Side-chain replacements in a minibinder for a bacterial lipoprotein-sorting protein

The target is a bacterial outer membrane lipoprotein-sorting protein: MSGGPFRTLIHRTMSLALLPWLLSPALAQEDHARALFEAATRALGGEKYLALTSLMGRGLYSQFDEREQLQALLPFTIYIIYPDRERVEFGRGKDRFIQVNVGARGWIYDGPSRNLRDQKEEEIARFRTAQRRSLETVMRDLWRRSDVKLRYLGERELWFRQRGVGVELIVPLEGEEVDRIQVYFDPHTHLPVKLAYGDEEERFHLYQDFDGIKLPLRIDRYRGDVQVSRASFEEVQVNVPIDPKLFEKPSSPDKVR

The starting minibinder has 63 residues: SFFLLYFFFYLDIRSFASLAKSIIDDQDPDLSPEEKREKLKKMMKQNADYNGVEYDEEDDDLL

Backbone model:
Amino acid sequence: MSGGPFRTLIHRTMSLALLPWLLSPALAQEDHARALFEAATRALGGEKYLALTSLMGRGLYSQFDEREQLQALLPFTIYIIYPDRERVEFGRGKDRFIQVNVGARGWIYDGPSRNLRDQKEEEIARFRTAQRRSLETVMRDLWRRSDVKLRYLGERELWFRQRGVGVELIVPLEGEEVDRIQVYFDPHTHLPVKLAYGDEEERFHLYQDFDGIKLPLRIDRYRGDVQVSRASFEEVQVNVPIDPKLFEKPSSPDKVR
Amino acid sequence: SFFLLYFFFYLDIRSFASLAKSIIDDQDPDLSPEEKREKLKKMMKQNADYNGVEYDEEDDDLL
């Protein structure tokens, strides 16, 4: 009985468990972090998630003051053609605020003032920083880059009844600067629930399935311990055709679609 | 992700002030003109803070 398959399993388990972890702790931590990203990718929809080409969504955007009281509530619409085309509209009709980014360029229509302009260099830079820190960029690109370092953060309680398993991404910037981004995964569903950078964080809730892709319908943003915004999706469509003219700057305010 | 949904906080102060006035007029029609001005100033200071800039005396001209 002791010499049967049970004994062989014990011997193999002991050998595998001891050697790699004792000899290279940094490699074991990086391998653990990569396994978390692989499990999260599967939970998000695997190859379907990685192949997401376009997204169209609508919902409500809430802004809160420093006491977390509702300050503004706006309908929004978003159009994305991955990797680098995004259109966001706030409000409705002729008084919409519209921001469009395509690659390293962008334009803004400020409906209330009927002002149509190119984005300033500062605005483009903020967009690039936000894009680098986005959940899709983290999950579909950053952790797979050979120049990005991964550090396992362990398991912790994130907020009431939500535990998370964390990974830090250390992303090289120009010069010797880095960007540090933390992502936390639900230990049971493997879905990303928190993304943090500096004193800012996003919390992802109400995941739903769209053609085999899991996307959060509610995204809460915090600065420090204070909630500053909520995006609540009412409708999402993945991989639908989007008219590319929506991303072109119109010639005048009266031609804004 | 929805990274442009956070751009609202990063608008330059003039564009932000224009949008915020429209929001206040639409969603808070019962506020007095003074109360609207105070709400707008609060929103503009929050915008400046997110952009890492100081709200200054010239920004009061947008109220």

The target's site combines nonpolar and aromatic strand residues (Y61, L74, F76, F90, F97) with polar and charged ones (D65, Q71, R117, E123, R126, R223). The binder meets it with an N-terminal loop and two helices. All structures and outcomes here are computed, and none has been measured. Each candidate carries replacements in the binder and is compared with the reference, the best design so far.

1. Loop residue F9 lies against target Q63, V228 and S229, and Q27, in the first helix, hydrogen-bonds to the backbone of target L73. What do F9Y and Q27N do to affinity? Result: Predicted affinity increases, and both enter the reference. N27 keeps the hydrogen bond, Y9 only grazes the target, and binder Q46 gains a hydrogen bond to target Q71. Neither replacement can be credited alone.

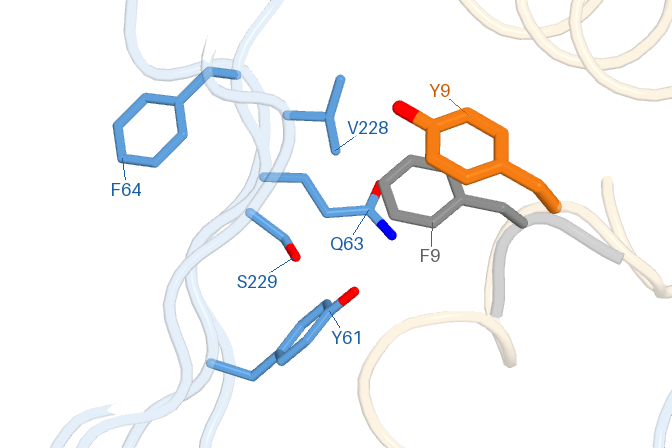
F9Y near target Q63, V228 and S229, with the old side chain gray, the new one orange and target residues blue. Here and below, any dashes link polar atoms that lie close in one sampled model; some don't hold up in repeat predictions, and the text doesn't count them.

2. Loop residue L4 nestles among target Y61, F76, V88 and F90, while N27 contacts target L73. Would binding suffer with L4F and N27Q? Result: Yes, it is predicted to suffer. F4 merely brushes target E86 and V88, and Q27 keeps the hydrogen bond without the packing. Looser packing at both positions may be responsible.

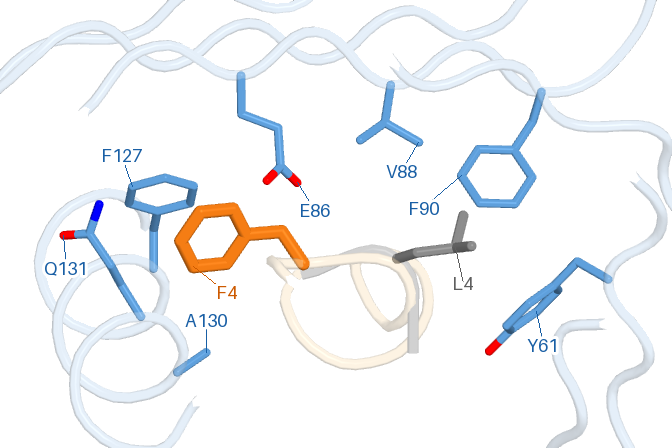
L4F near target E86, V88 and F90.

3. In the loop, F8 rests on target Q63 and Y10 on target R126. Do F8Q and Y10D affect binding? Result: They seem to, as predicted binding weakens greatly. No reliable pose emerges. Trading two rings for polar groups may remove needed packing surface.

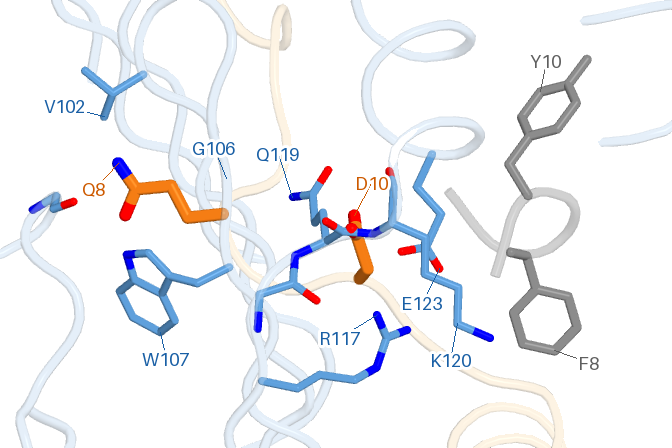
F8Q and Y10D, laid onto the reference pose, with target R117, K120 and E123.

4. In the second helix, K42 forms a salt bridge with target D65, and D49 another with target R223. Is binding diminished by K42F and D49E? Result: Yes, predicted binding is sharply diminished. The binder's placement becomes uncertain. Phenylalanine cannot form a salt bridge and the longer glutamate may misalign one, so either could contribute.

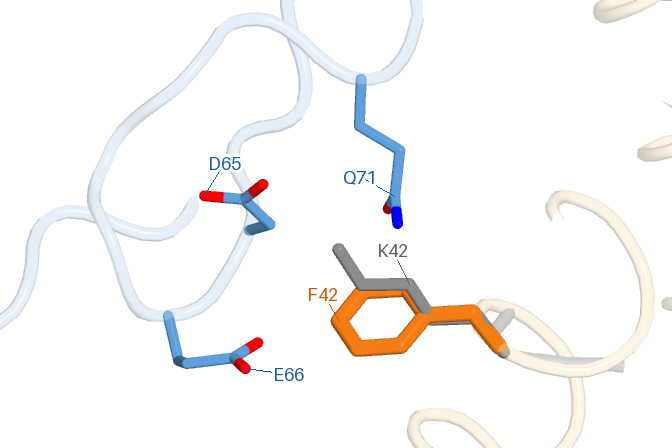
K42F near target D65, E66 and Q71.

5. Loop residue D12 pairs with target R117, touches K120 and sits near the like-charged E123. Binder D49 pairs with target R223. Should D12G and D49L be carried forward? Result: No, they severely undermine predicted binding. There is no dependable pose, plausibly because both arginines lose their acidic partners.

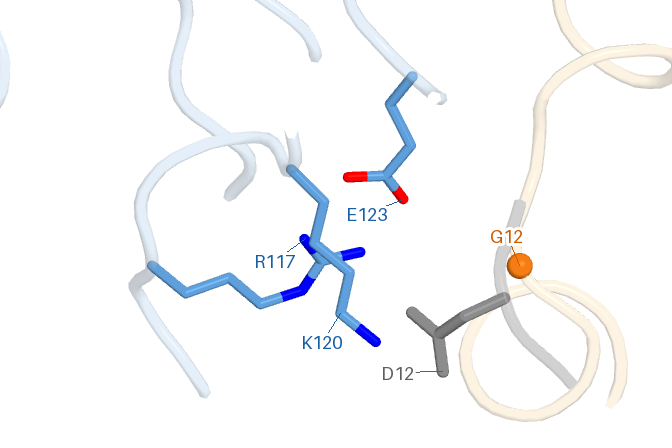
D12G near target R117, K120 and E123.

6. F8 touches target Q63, while K39, in the second helix, lies against target Q71 and hydrogen-bonds to its backbone. Which binds more strongly, the reference or the candidate with F8Y and K39T? Result: The reference, by a wide predicted margin. The candidate cannot be placed reliably. Threonine may be too short, or the added tyrosine hydroxyl poorly accommodated.

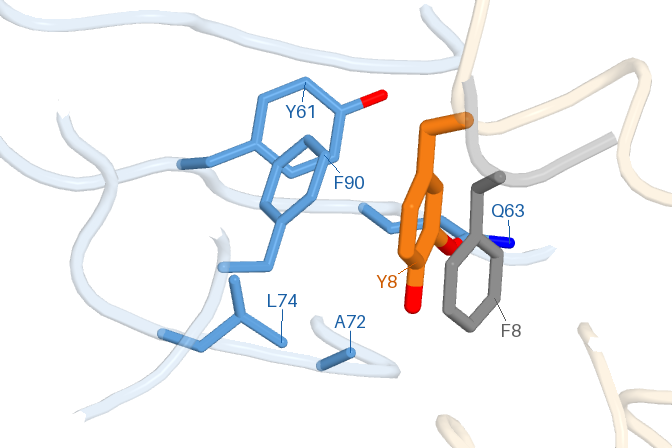
F8Y near target Y61, Q63 and L74.

7. Loop residue L5 touches target R221 and makes a backbone hydrogen bond to target Y61. M43, in the second helix, leans on target Q71. How do L5V and M43S change affinity? Result: Computed affinity falls steeply. No trustworthy complex appears, perhaps because the shorter side chains leave gaps.

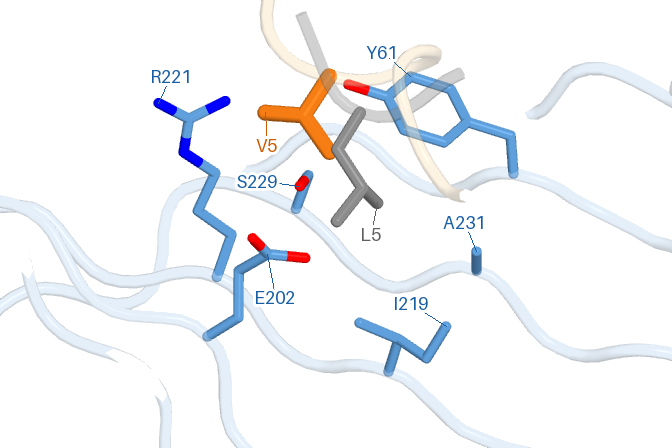
L5V near target Y61 and R221.

8. Loop residue F7 sits among target F90, F97 and Q99, and Y50, in the second helix, lies on target R223. Would F7H and Y50F harm binding? Result: No, it is predicted to hold about steady, and the reference stays. H7 makes no lasting contact, F50 still meets target R223, and binder F2 picks up target I78, which may compensate.

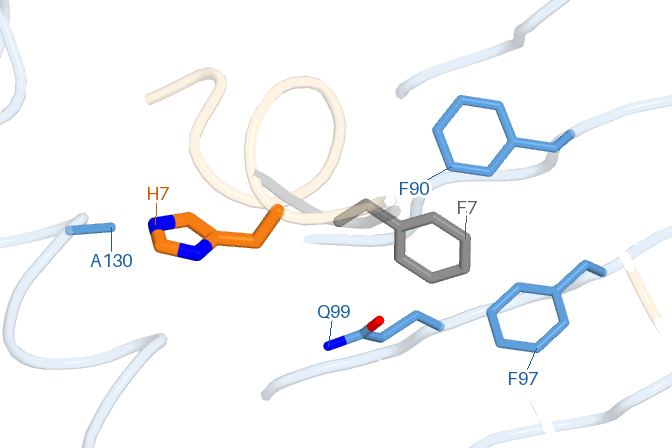
F7H near target F90, F97 and Q99.

9. Loop residue F2 only skims target S134, E202 and R221, while M43 touches target Q71. Do F2Y and M43A make a difference? Result: Apparently so, since modelled binding is much weaker. The pose is unresolved. Both candidates that shorten M43 so far fare badly, which suggests its reach matters, though neither isolates it.

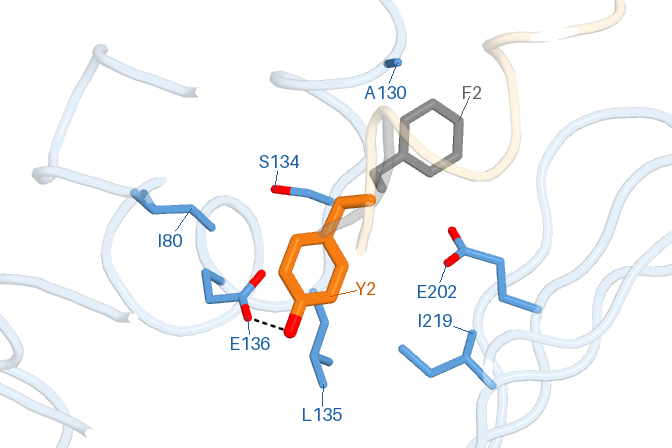
F2Y near target S134, L135 and E202.

10. F8 meets target Q63, and N27 meets target L73. Is binding reduced with F8L and N27Q? Result: Yes, predicted binding is reduced. L8 moves to target Y61, and binder F7 loses target Q99. Q27 again hydrogen-bonds without packing, a possible cost shared with candidate 2.

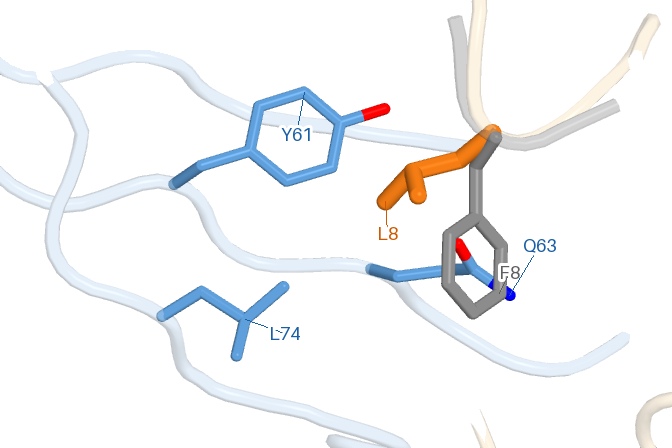
F8L near target Y61, Q63 and L74.

11. Y10 rests against target R126, and M43 against target Q71. Are Y10E and M43T worth keeping? Result: No, they are expected to undercut binding badly. Without a credible pose, the cause is uncertain. Position 43 is shortened again, and an acid at position 10 might be repelled by target E122 and E123.

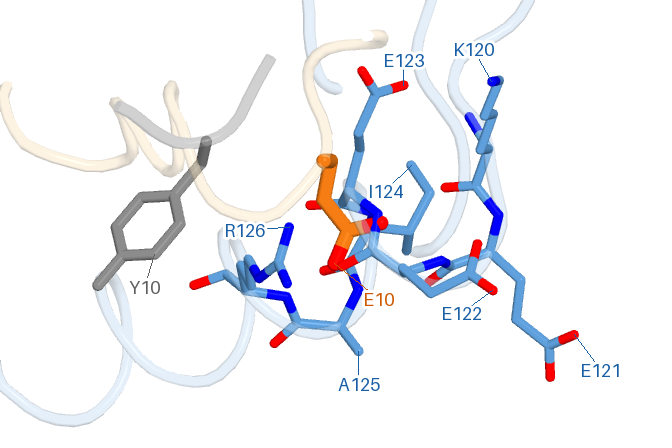
Y10E, laid onto the reference pose, with target E122, E123 and R126.

12. L5 contacts target Y61 and R221, and Q46, in the second helix, hydrogen-bonds to target E66 and Q71. How does the candidate with L5R and Q46K rank? Result: The reference is predicted to bind far more strongly. No convincing arrangement is found. Arginine may repel target R221, and lysine cannot accept hydrogen bonds as glutamine does.

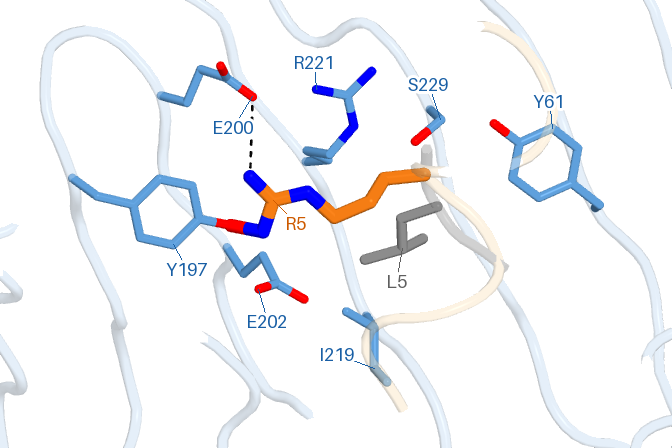
L5R near target Y61, E202 and R221.

13. In the first helix, L19 touches target F97, and I23 touches target A72 and L74. What effect do L19F and I23V have on affinity? Result: Predicted affinity rises greatly, and both join the reference. F19 spans target L74, F90, F97 and P112, while V23 retains target L74. The ring probably fills this nonpolar patch better, although the smaller valine may also contribute.

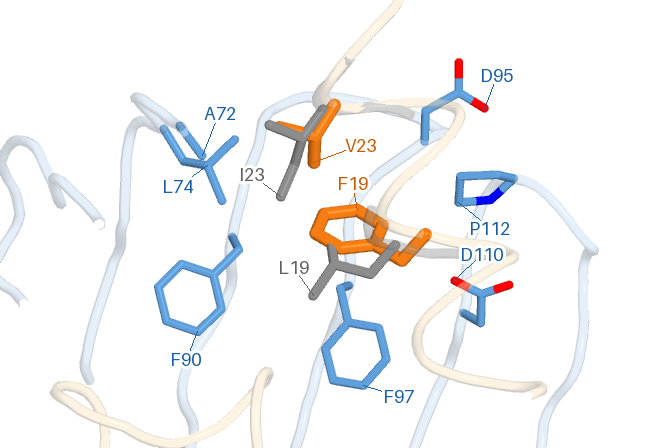
L19F and I23V near target L74, F90, F97 and P112.

14. F7 contacts target F90, F97 and Q99, and L11, also in the loop, touches target F97. If F7L and L11D are made, does binding suffer? Result: Yes, predicted binding suffers heavily. L7 makes only a backbone hydrogen bond to target Y61. D11 hydrogen-bonds through its backbone to target K120 but sits beside target E122 and E123. Lost packing and charge repulsion are both likely costs.

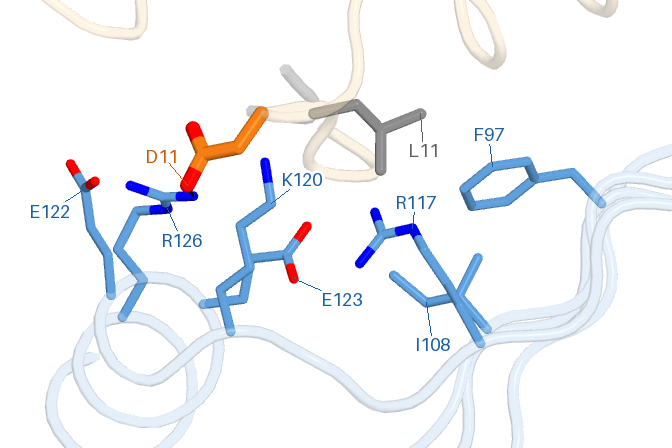
L11D near target F97, K120, E122 and E123.

15. At the start of the loop, S1 hydrogen-bonds to target E86, and L4 now rests on target F76. Do S1M and L4I alter binding? Result: Not discernibly in the prediction, so neither is adopted here. M1 reaches target I219 and F233, and I4 meets target F76, V88 and F90. The added packing may merely offset the lost hydrogen bond.

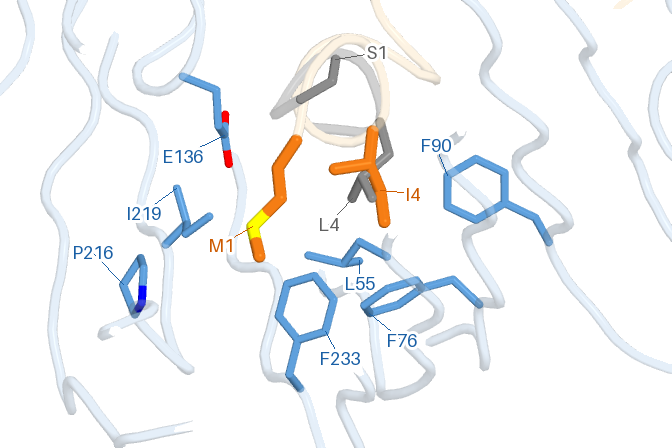
L4I and S1M near target F76, F90, I219 and F233.

16. S15, in the first helix, grazes target R117, while N27 holds target L73. Do S15W and N27Y diminish binding? Result: Yes, computed binding is greatly diminished. The pose is left in doubt, possibly because large rings crowd places that held small polar groups.

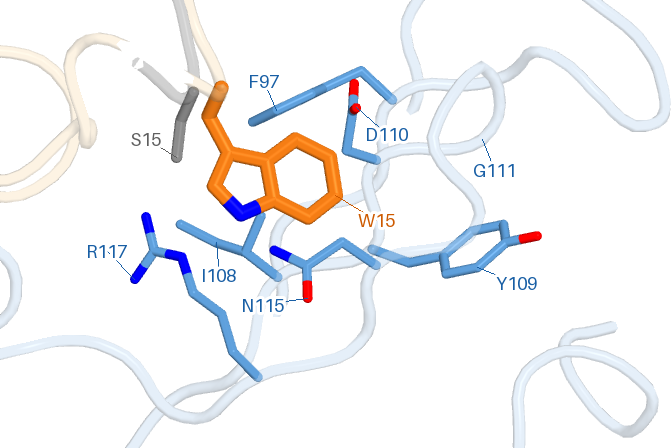
S15W, laid onto the reference pose, with target D110, N115 and R117.

17. Y9 now lies on target Q63 and hydrogen-bonds to target Q71, and N27 bonds to the backbone of target L73. Should Y9T and N27V go forward? Result: No, they seriously weaken predicted binding. T9 has no persistent contact, and V27 just brushes target L73. The loss of both hydrogen bonds and their accompanying packing is a likely cause.

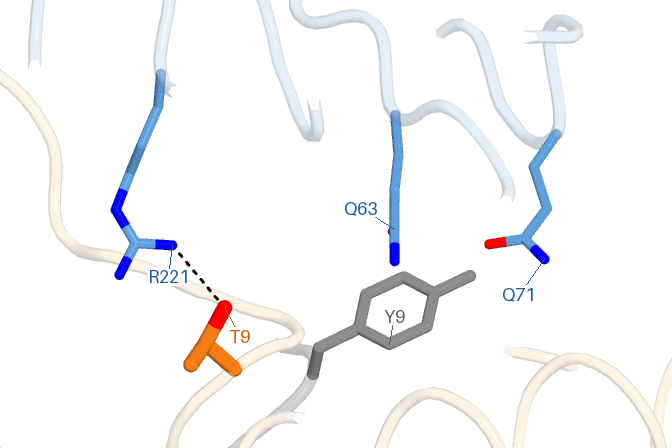
Y9T near target Q63, Q71 and R221.

18. L4 touches target F76, while Y10 lies against target R126 and makes a backbone hydrogen bond to it. Which is stronger, the reference or the candidate with L4I and Y10M? Result: The candidate is predicted to be stronger and becomes the reference. I4 meets target F127 and A130 and makes a backbone hydrogen bond to target E86. M10 takes over target F97 from binder L11. Because I4 sits differently than in candidate 15, the gain may reflect a resettling of the loop.

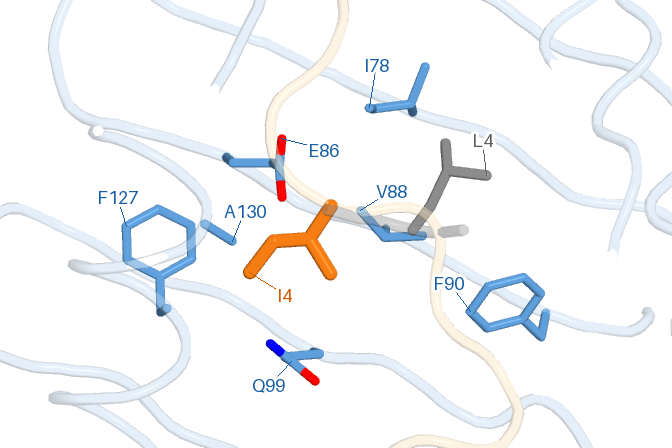
L4I near target E86, F127 and A130.

Candidate 18 is the best overall and is predicted to bind far better than the start. It carries L4I, F9Y, Y10M, L19F, I23V and Q27N: SFFILYFFYMLDIRSFASFAKSVIDDNDPDLSPEEKREKLKKMMKQNADYNGVEYDEEDDDLL

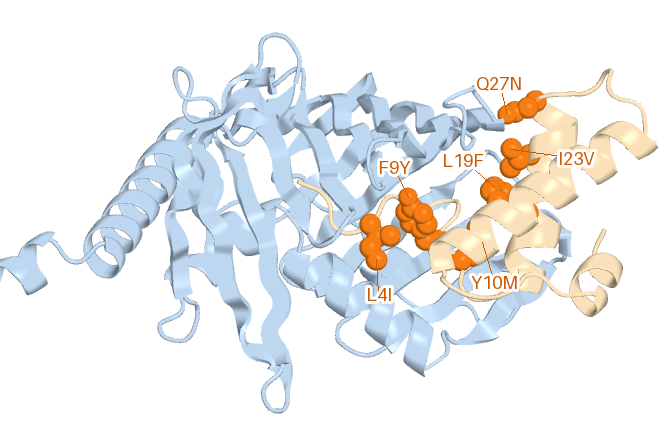
The final complex, with the target pale blue, the binder pale orange and side chains that differ from the start as orange spheres.

What does this target want from a binder? Every replacement comes with a partner, so lessons about single positions are inferences. The predictions favor nonpolar coverage of target Y61, L74, F90 and F97, supplied by binder L5, F7, M10 and F19. The largest gain pairs an aromatic ring at position 19 with valine at 23. They also favor isoleucine at 4 alongside methionine at 10, phenylalanine at 8, tyrosine at 9, and a short amide at 27 for the backbone of target L73.

Around that core, the predictions favor keeping complementary charges: binder D12 for target R117 and K120, binder K42 for target D65 and E66, and binder D49 for target R223. Binder K39, M43 and Q46 provide the reach to target Q71. The predictions disfavor acids at binder positions 10 and 11, arginine at 5, short side chains at 43, and bulky rings at 4, 15 and 27.